Student: The target is a DUF86 domain-containing protein from Desulfovibrionaceae: MNKTDLGIFKLLDDMRISSERILATLEGQTRESFLDSEASWAAQDIIARRLSIIGEAAASLSRKYPDFCEKHPEIPFRVIIGMRNILVHDYGAIDWMLVWNTIQQDIPPLFAHVCSLMQLLDAD

The starting binder is a nanobody: QVQLVESGGGLVQPGGSLRLSCAASGFITRSRLMSWVRQAPGEGFEWVSSIIGNYGTIDGDSAKGRFTTSRDDAKNTLYLQMSNLQPEDTGVYYCATFAVYPEYYPKGSWGQGTQVTVSS

Predicted structure:
């Protein structure tokens, strides 16, 4: 694997690990149970941290490897970076309903696409 | 040790069906993202589909509407049901996952593949 592919692979791996942990943390949760902060504050903290890591990795990919990102529109980089910006800049009012909807809609496809790209990069 | 063994490939006519199997050992498939990947002759690898724990499946463009990925937890076995097969589906089909321990350098674990040939 050349130096460019190794750089991309590492950032994708950051996204893979955090996607996996998000889905594992929410296994068996409902919308109602996740939104109950008194019962689910630990899961909420894990999710916010992991989404921020994914967003930071996506921002780094977009900055350092823009051609790769243009080649792979199956990863919604703008949406992912946008979520991280909200989490980083709006400390007092995280919209946990929006977070829940983003996870259900976007994290499973992201996880699958990131894993597939890493497998294909490693195979070359 | 992680091991993946694909089977069920063969020669089929256009429009036909095949069911591929991937027997896994050394880890629990339910706890990992599992994927089907294929390689056509003289081509690169193409992602076909993934299954994620109890969440469900994510299909690549080639799989949508024709292929169904499933898992039998009791047998620790992944399946790919393929229908309406066409000559462009010809290739070697692999099941794949990542290493069991993420602290190791993450390398894909692949089976040996099973050949699918679609021709008249």

Where do they meet?

Tutor: On a mostly helical target surface, with polar R16, E20 and E27 beside a largely nonpolar patch including P108, F111, A112, C115 and M118. All structures and binding effects here are predicted, not measured. Numbering runs sequentially along each chain, without an antibody scheme. Mutated residues are the binder's; what they touch is the target's.

Student: V100, in CDR3, has no steady contact. Does V100S bind more tightly or more loosely?

Tutor: More tightly, as predicted, so it is kept. Serine's hydroxyl probably helps by hydrogen-bonding to E20, which valine's side chain cannot. The binder's E103 also gains a backbone hydrogen bond to R16.

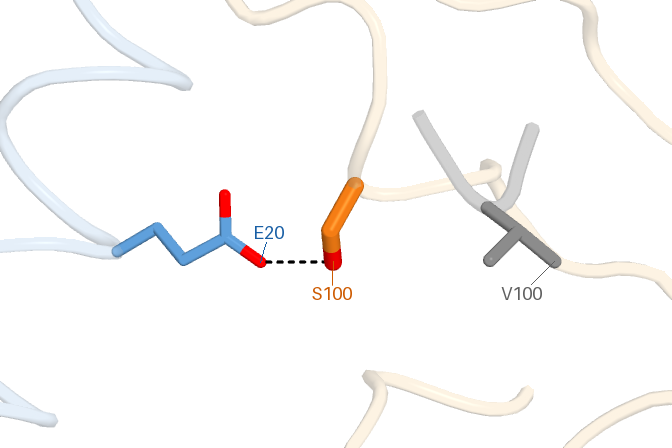
V100S near E20, with the old binder laid onto the new pose, the old side chain gray, the new orange and target residues blue. These views use one predicted model apiece and draw its polar contacts as dashes; the text follows the consensus of the predictions, so the two can differ.

Student: F98, in CDR3, rests on C115, M118 and Q119. Does F98E push affinity up or down?

Tutor: Far down in the prediction, with no reliable pose. Burying a charge against this largely nonpolar patch is probably costly.

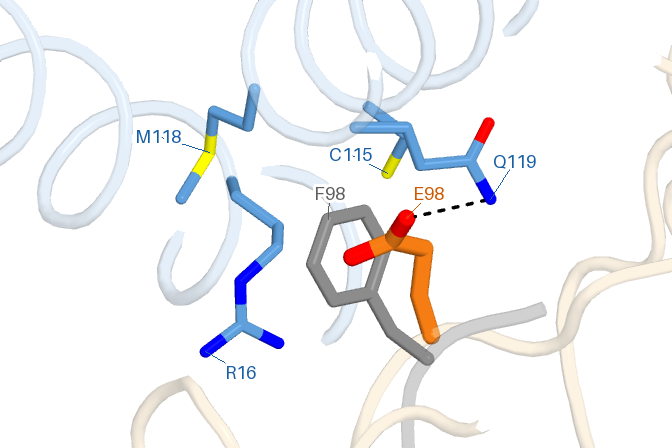
F98E with R16, C115, M118 and Q119.

Student: L33 in CDR1 contacts F111, A112 and C115; I58 in CDR2 covers P108, P109 and A112; Y104 in CDR3 grazes K10, D13, R16 and I17. Are L33I, I58S and Y104I together affinity-enhancing or reducing?

Tutor: Expected to be reducing. I33 keeps its partners and I104 meets I17, but S58 only brushes P109 and A112. Lost packing there may matter, though no mutation is isolated.

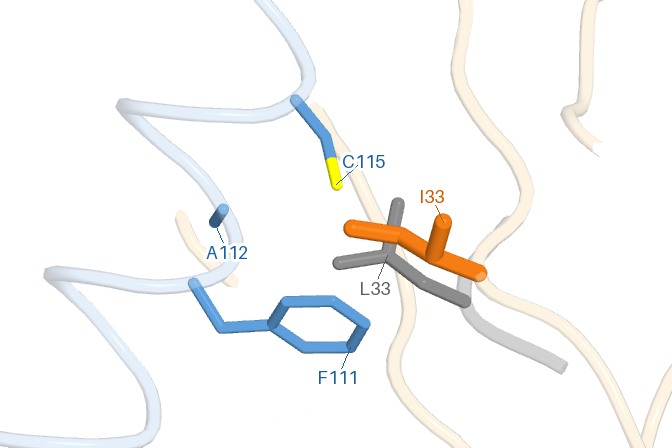
L33I with F111, A112 and C115.

Student: I52, in CDR2, touches P108 and F111, S100 bonds to E20, and Y104 makes only glancing contacts. Tighter or looser with I52V, S100V and Y104N?

Tutor: Predicted to be far looser. V52 keeps only F111, neither V100 nor N104 holds a contact, and the binder's I58 loses P108. Any of these could contribute.

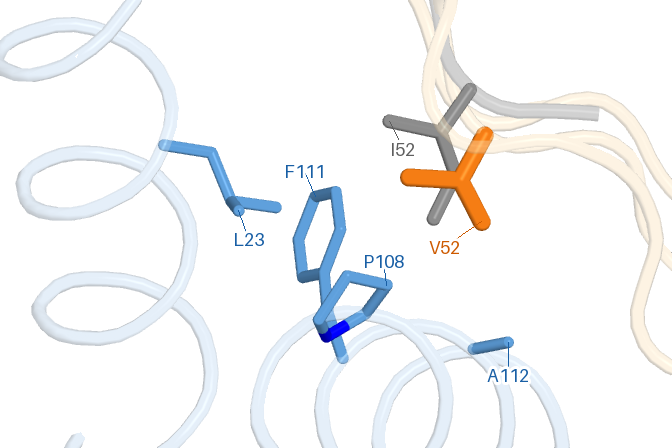
I52V with L23, P108, F111 and A112.

Student: Y55, in CDR2, lies against L23 and P108 and hydrogen-bonds to L23's backbone. Up or down with Y55W?

Tutor: Sharply down in the model, and the pose is uncertain. Tryptophan is bulkier and lacks the hydroxyl, so it may neither fit nor bond as tyrosine does.

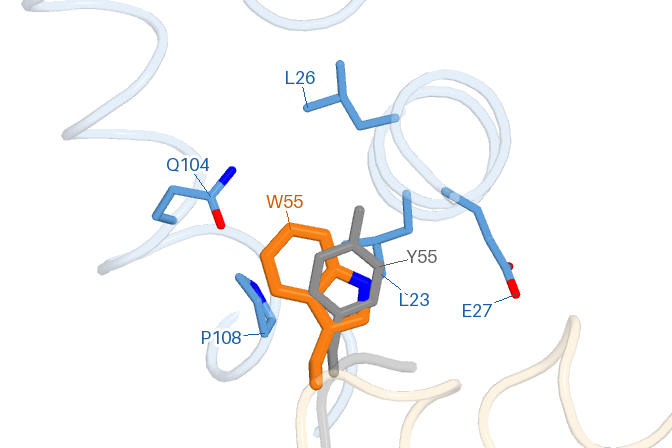
Y55W with L23, E27 and P108.

Student: P102, in CDR3, has no lasting contact. Is P102G enhancing or reducing?

Tutor: Expected to be enhancing, and it joins V100S in the best design so far. G102 makes backbone hydrogen bonds to E20 and R21, and the binder's Y101 settles against E20. Glycine's flexibility probably lets the loop approach.

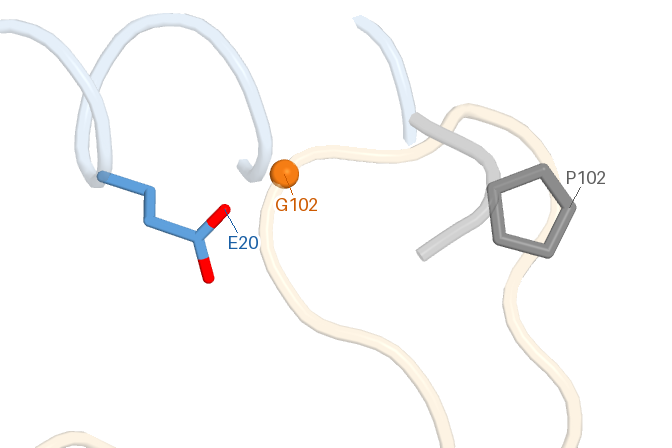
P102G near E20, with the old binder laid onto the new pose.

Student: Y55 holds L23 and P108, F98 now also touches R16, and E103 in CDR3 has its backbone bond to R16. How tightly does a variant with Y55G, F98P and E103D bind?

Tutor: Far more loosely, the prediction says, with no trustworthy pose. Removing two interface rings is a plausible cause, but the mutations' effects cannot be separated.

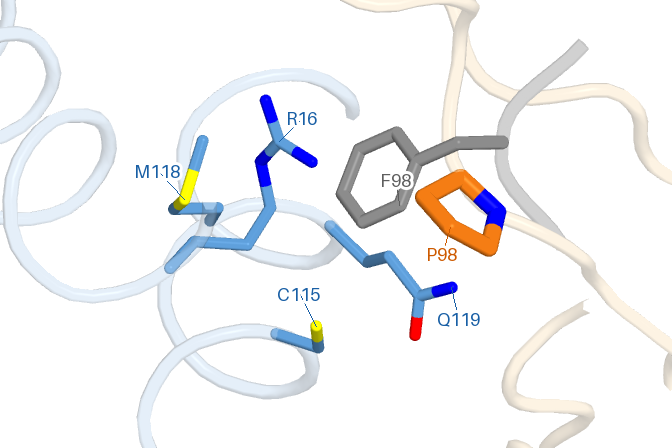
F98P with R16, C115, M118 and Q119, the variant laid onto the earlier pose.

Student: With F98 against R16, C115, M118 and Q119, which way does F98E alone move affinity now?

Tutor: Steeply down in the model, again without a dependable pose. Having the positive R16 nearby apparently cannot make up for the ring.

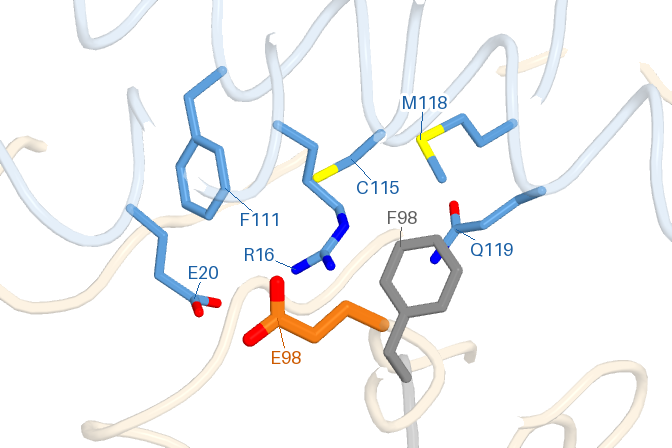
F98E with R16, E20, C115 and M118, the variant laid onto the earlier pose.

Student: G102 makes backbone bonds to E20 and R21. Is G102A enhancing or reducing?

Tutor: Expected to be strongly reducing. Alanine loses both bonds and merely skims I17. Since proline also trails glycine, the loop may need a bend, or a closeness, that only glycine allows.

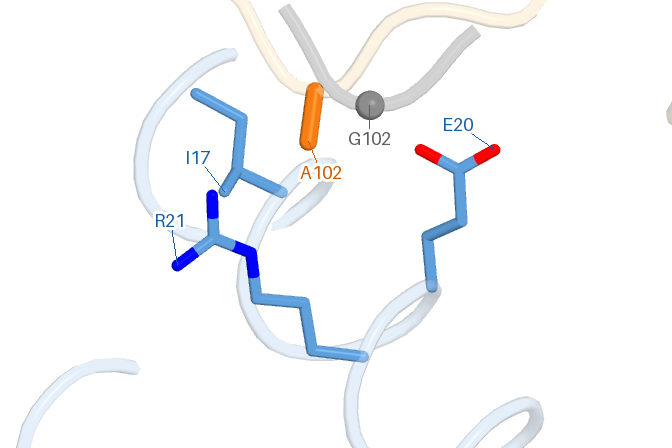
G102A with I17, E20 and R21.

Student: R32 in CDR1 and A99 in CDR3 lack steady contacts, while I58 covers P108, P109 and A112. Tighter or looser with R32L, I58Y and A99G?

Tutor: Tighter by prediction, and all three carry forward. L32 nestles against E20, L23 and A24, with a backbone bond to E20. Y58 keeps isoleucine's partners, and G99 has none. The binder's S31 and N54 gain hydrogen bonds to E20 and E27 respectively, though G102 loses its bond to E20. Leucine seems suited to the nonpolar L23 and A24, but the credit belongs to the set.

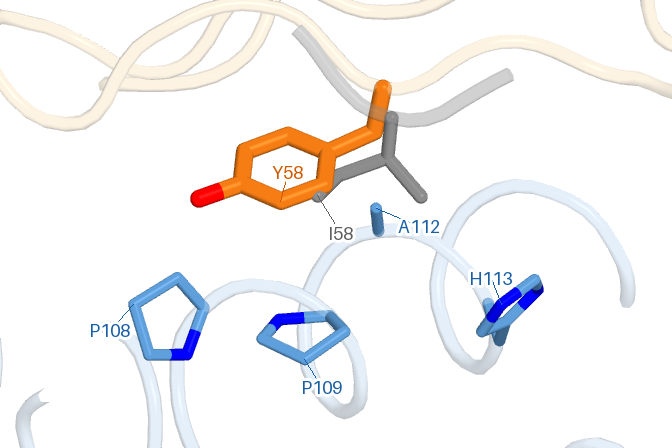
I58Y with P108, P109, A112 and H113.

Student: T57 in CDR2 has no steady partner, F98 sits on its usual patch, and E103 grazes D13, R16 and I17. Up or down with T57A, F98E and E103D?

Tutor: Down, as modelled. A57 stays out of contact, and D103 makes a backbone bond to R16. E98 forms a salt bridge with R16 and touches F111, but lies near the like-charged E20, which loses its bonds to the binder's S31 and L32. Repulsion may contribute.

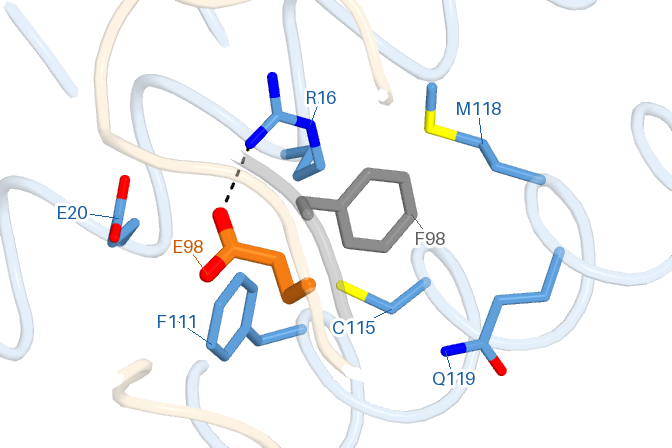
F98E with R16, E20 and F111.

Student: S35 in CDR1 hydrogen-bonds to Q119. Y55 bonds to the backbones of L23 and E27, touching both and P108. Y101 in CDR3 lies on E20 and R21. Are S35T, Y55L and Y101V together enhancing or reducing?

Tutor: Expected to be heavily reducing. T35 scarcely reaches Q119, L55 keeps only L23, and V101 only E20. The lost hydrogen bonds and ring contacts may all count.

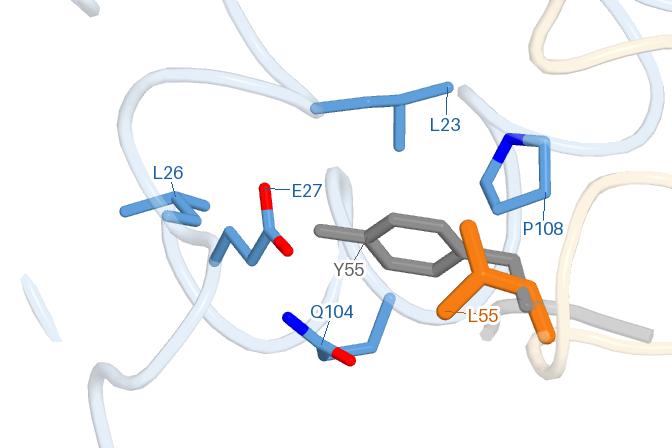
Y55L with L23, E27 and P108.

Student: F98 touches R16, C115, M118 and Q119. Does F98W bind more tightly or more loosely?

Tutor: Much more loosely, it is predicted. Tryptophan keeps those partners and adds F9 and D122, yet the binder's S31 and L32 lose their bonds to E20. The larger ring may shift the binder out of position.

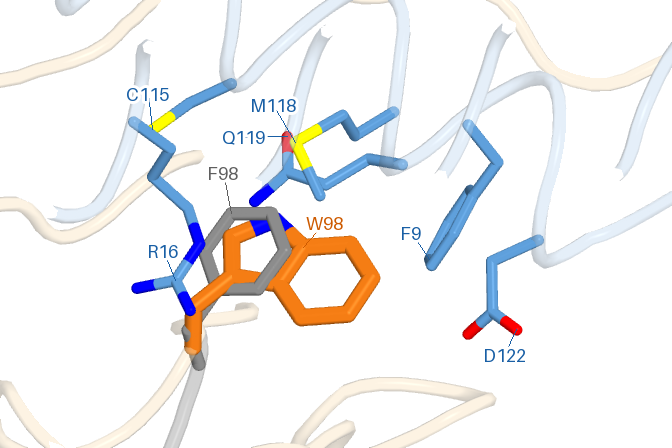
F98W with F9, R16, C115, M118, Q119 and D122.

Student: Y105, in CDR3, leans on K10. Up or down with Y105E?

Tutor: Computed affinity falls a long way. Glutamate finds no steady partner, even in the positive K10, and the same two E20 bonds vanish. The nearby D13 may repel it.

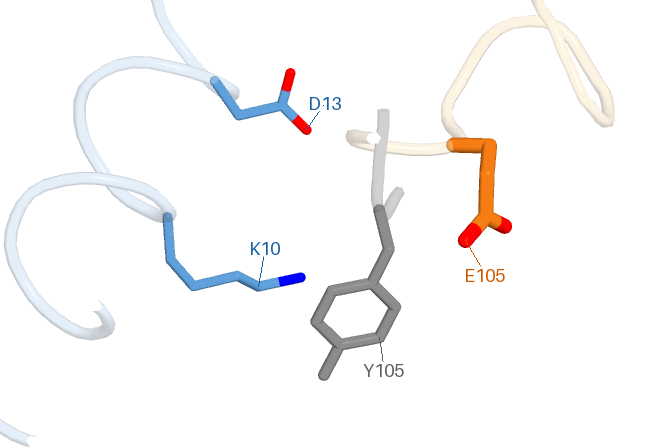
Y105E with K10 and D13.

Student: L32 touches E20, L23 and A24, with a backbone bond to E20. Is L32D enhancing or reducing?

Tutor: Expected to be greatly reducing. Aspartate holds no contact, and the binder's S31, N54 and Y55 lose hydrogen bonds, although its R30 gains a salt bridge with E27. An acid probably suits neither the nonpolar L23 nor the acidic E20.

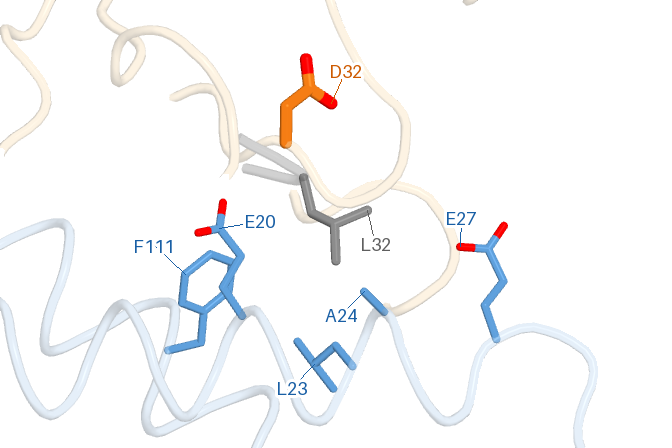
L32D with E20, L23, A24 and E27.

Student: Y104 only brushes D13 and I17. Tighter or looser with Y104E?

Tutor: Far looser in the prediction. E104 has no steady contact, and the binder's S31 and L32 again release E20. Tyrosine's faint contacts don't explain so large a drop.

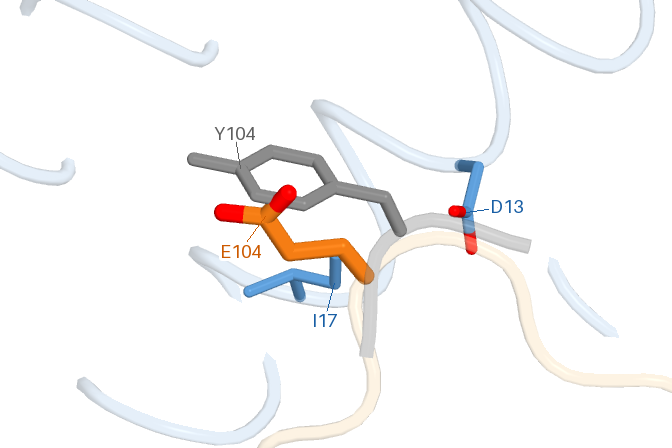
Y104E with D13 and I17.

Student: Which design is best overall?

Tutor: The one with R32L, I58Y, A99G, V100S and P102G, predicted to bind far better than the start, in a confidently modelled pose: QVQLVESGGGLVQPGGSLRLSCAASGFITRSLLMSWVRQAPGEGFEWVSSIIGNYGTYDGDSAKGRFTTSRDDAKNTLYLQMSNLQPEDTGVYYCATFGSYGEYYPKGSWGQGTQVTVSS

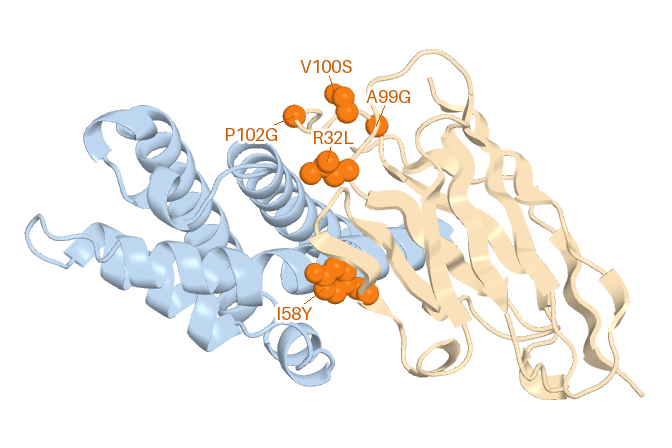
The final complex, target pale blue and binder pale orange, with changed side chains as orange spheres.

Student: What does this target want from a binder?

Tutor: The predictions favor phenylalanine at binder position 98 against R16, C115, M118 and Q119, tyrosine at 55 bonding to the L23 and E27 backbones, and leucine at 32 beside L23 and A24. The target's E20 takes hydrogen bonds from the binder's S31 and L32. The binder's L33, I52 and Y58 cover the nonpolar patch around P108 and F111, while its framework W47 and W110 rest on S116 and Q119 respectively.

In CDR3, the predictions favor serine at 100 and glycine at 102, although neither keeps a steady contact in the final model, and tyrosines at 104 and 105. They disfavor acids at 32, 98, 104 and 105, tryptophan at 55 or 98, and even alanine's small methyl group at 102.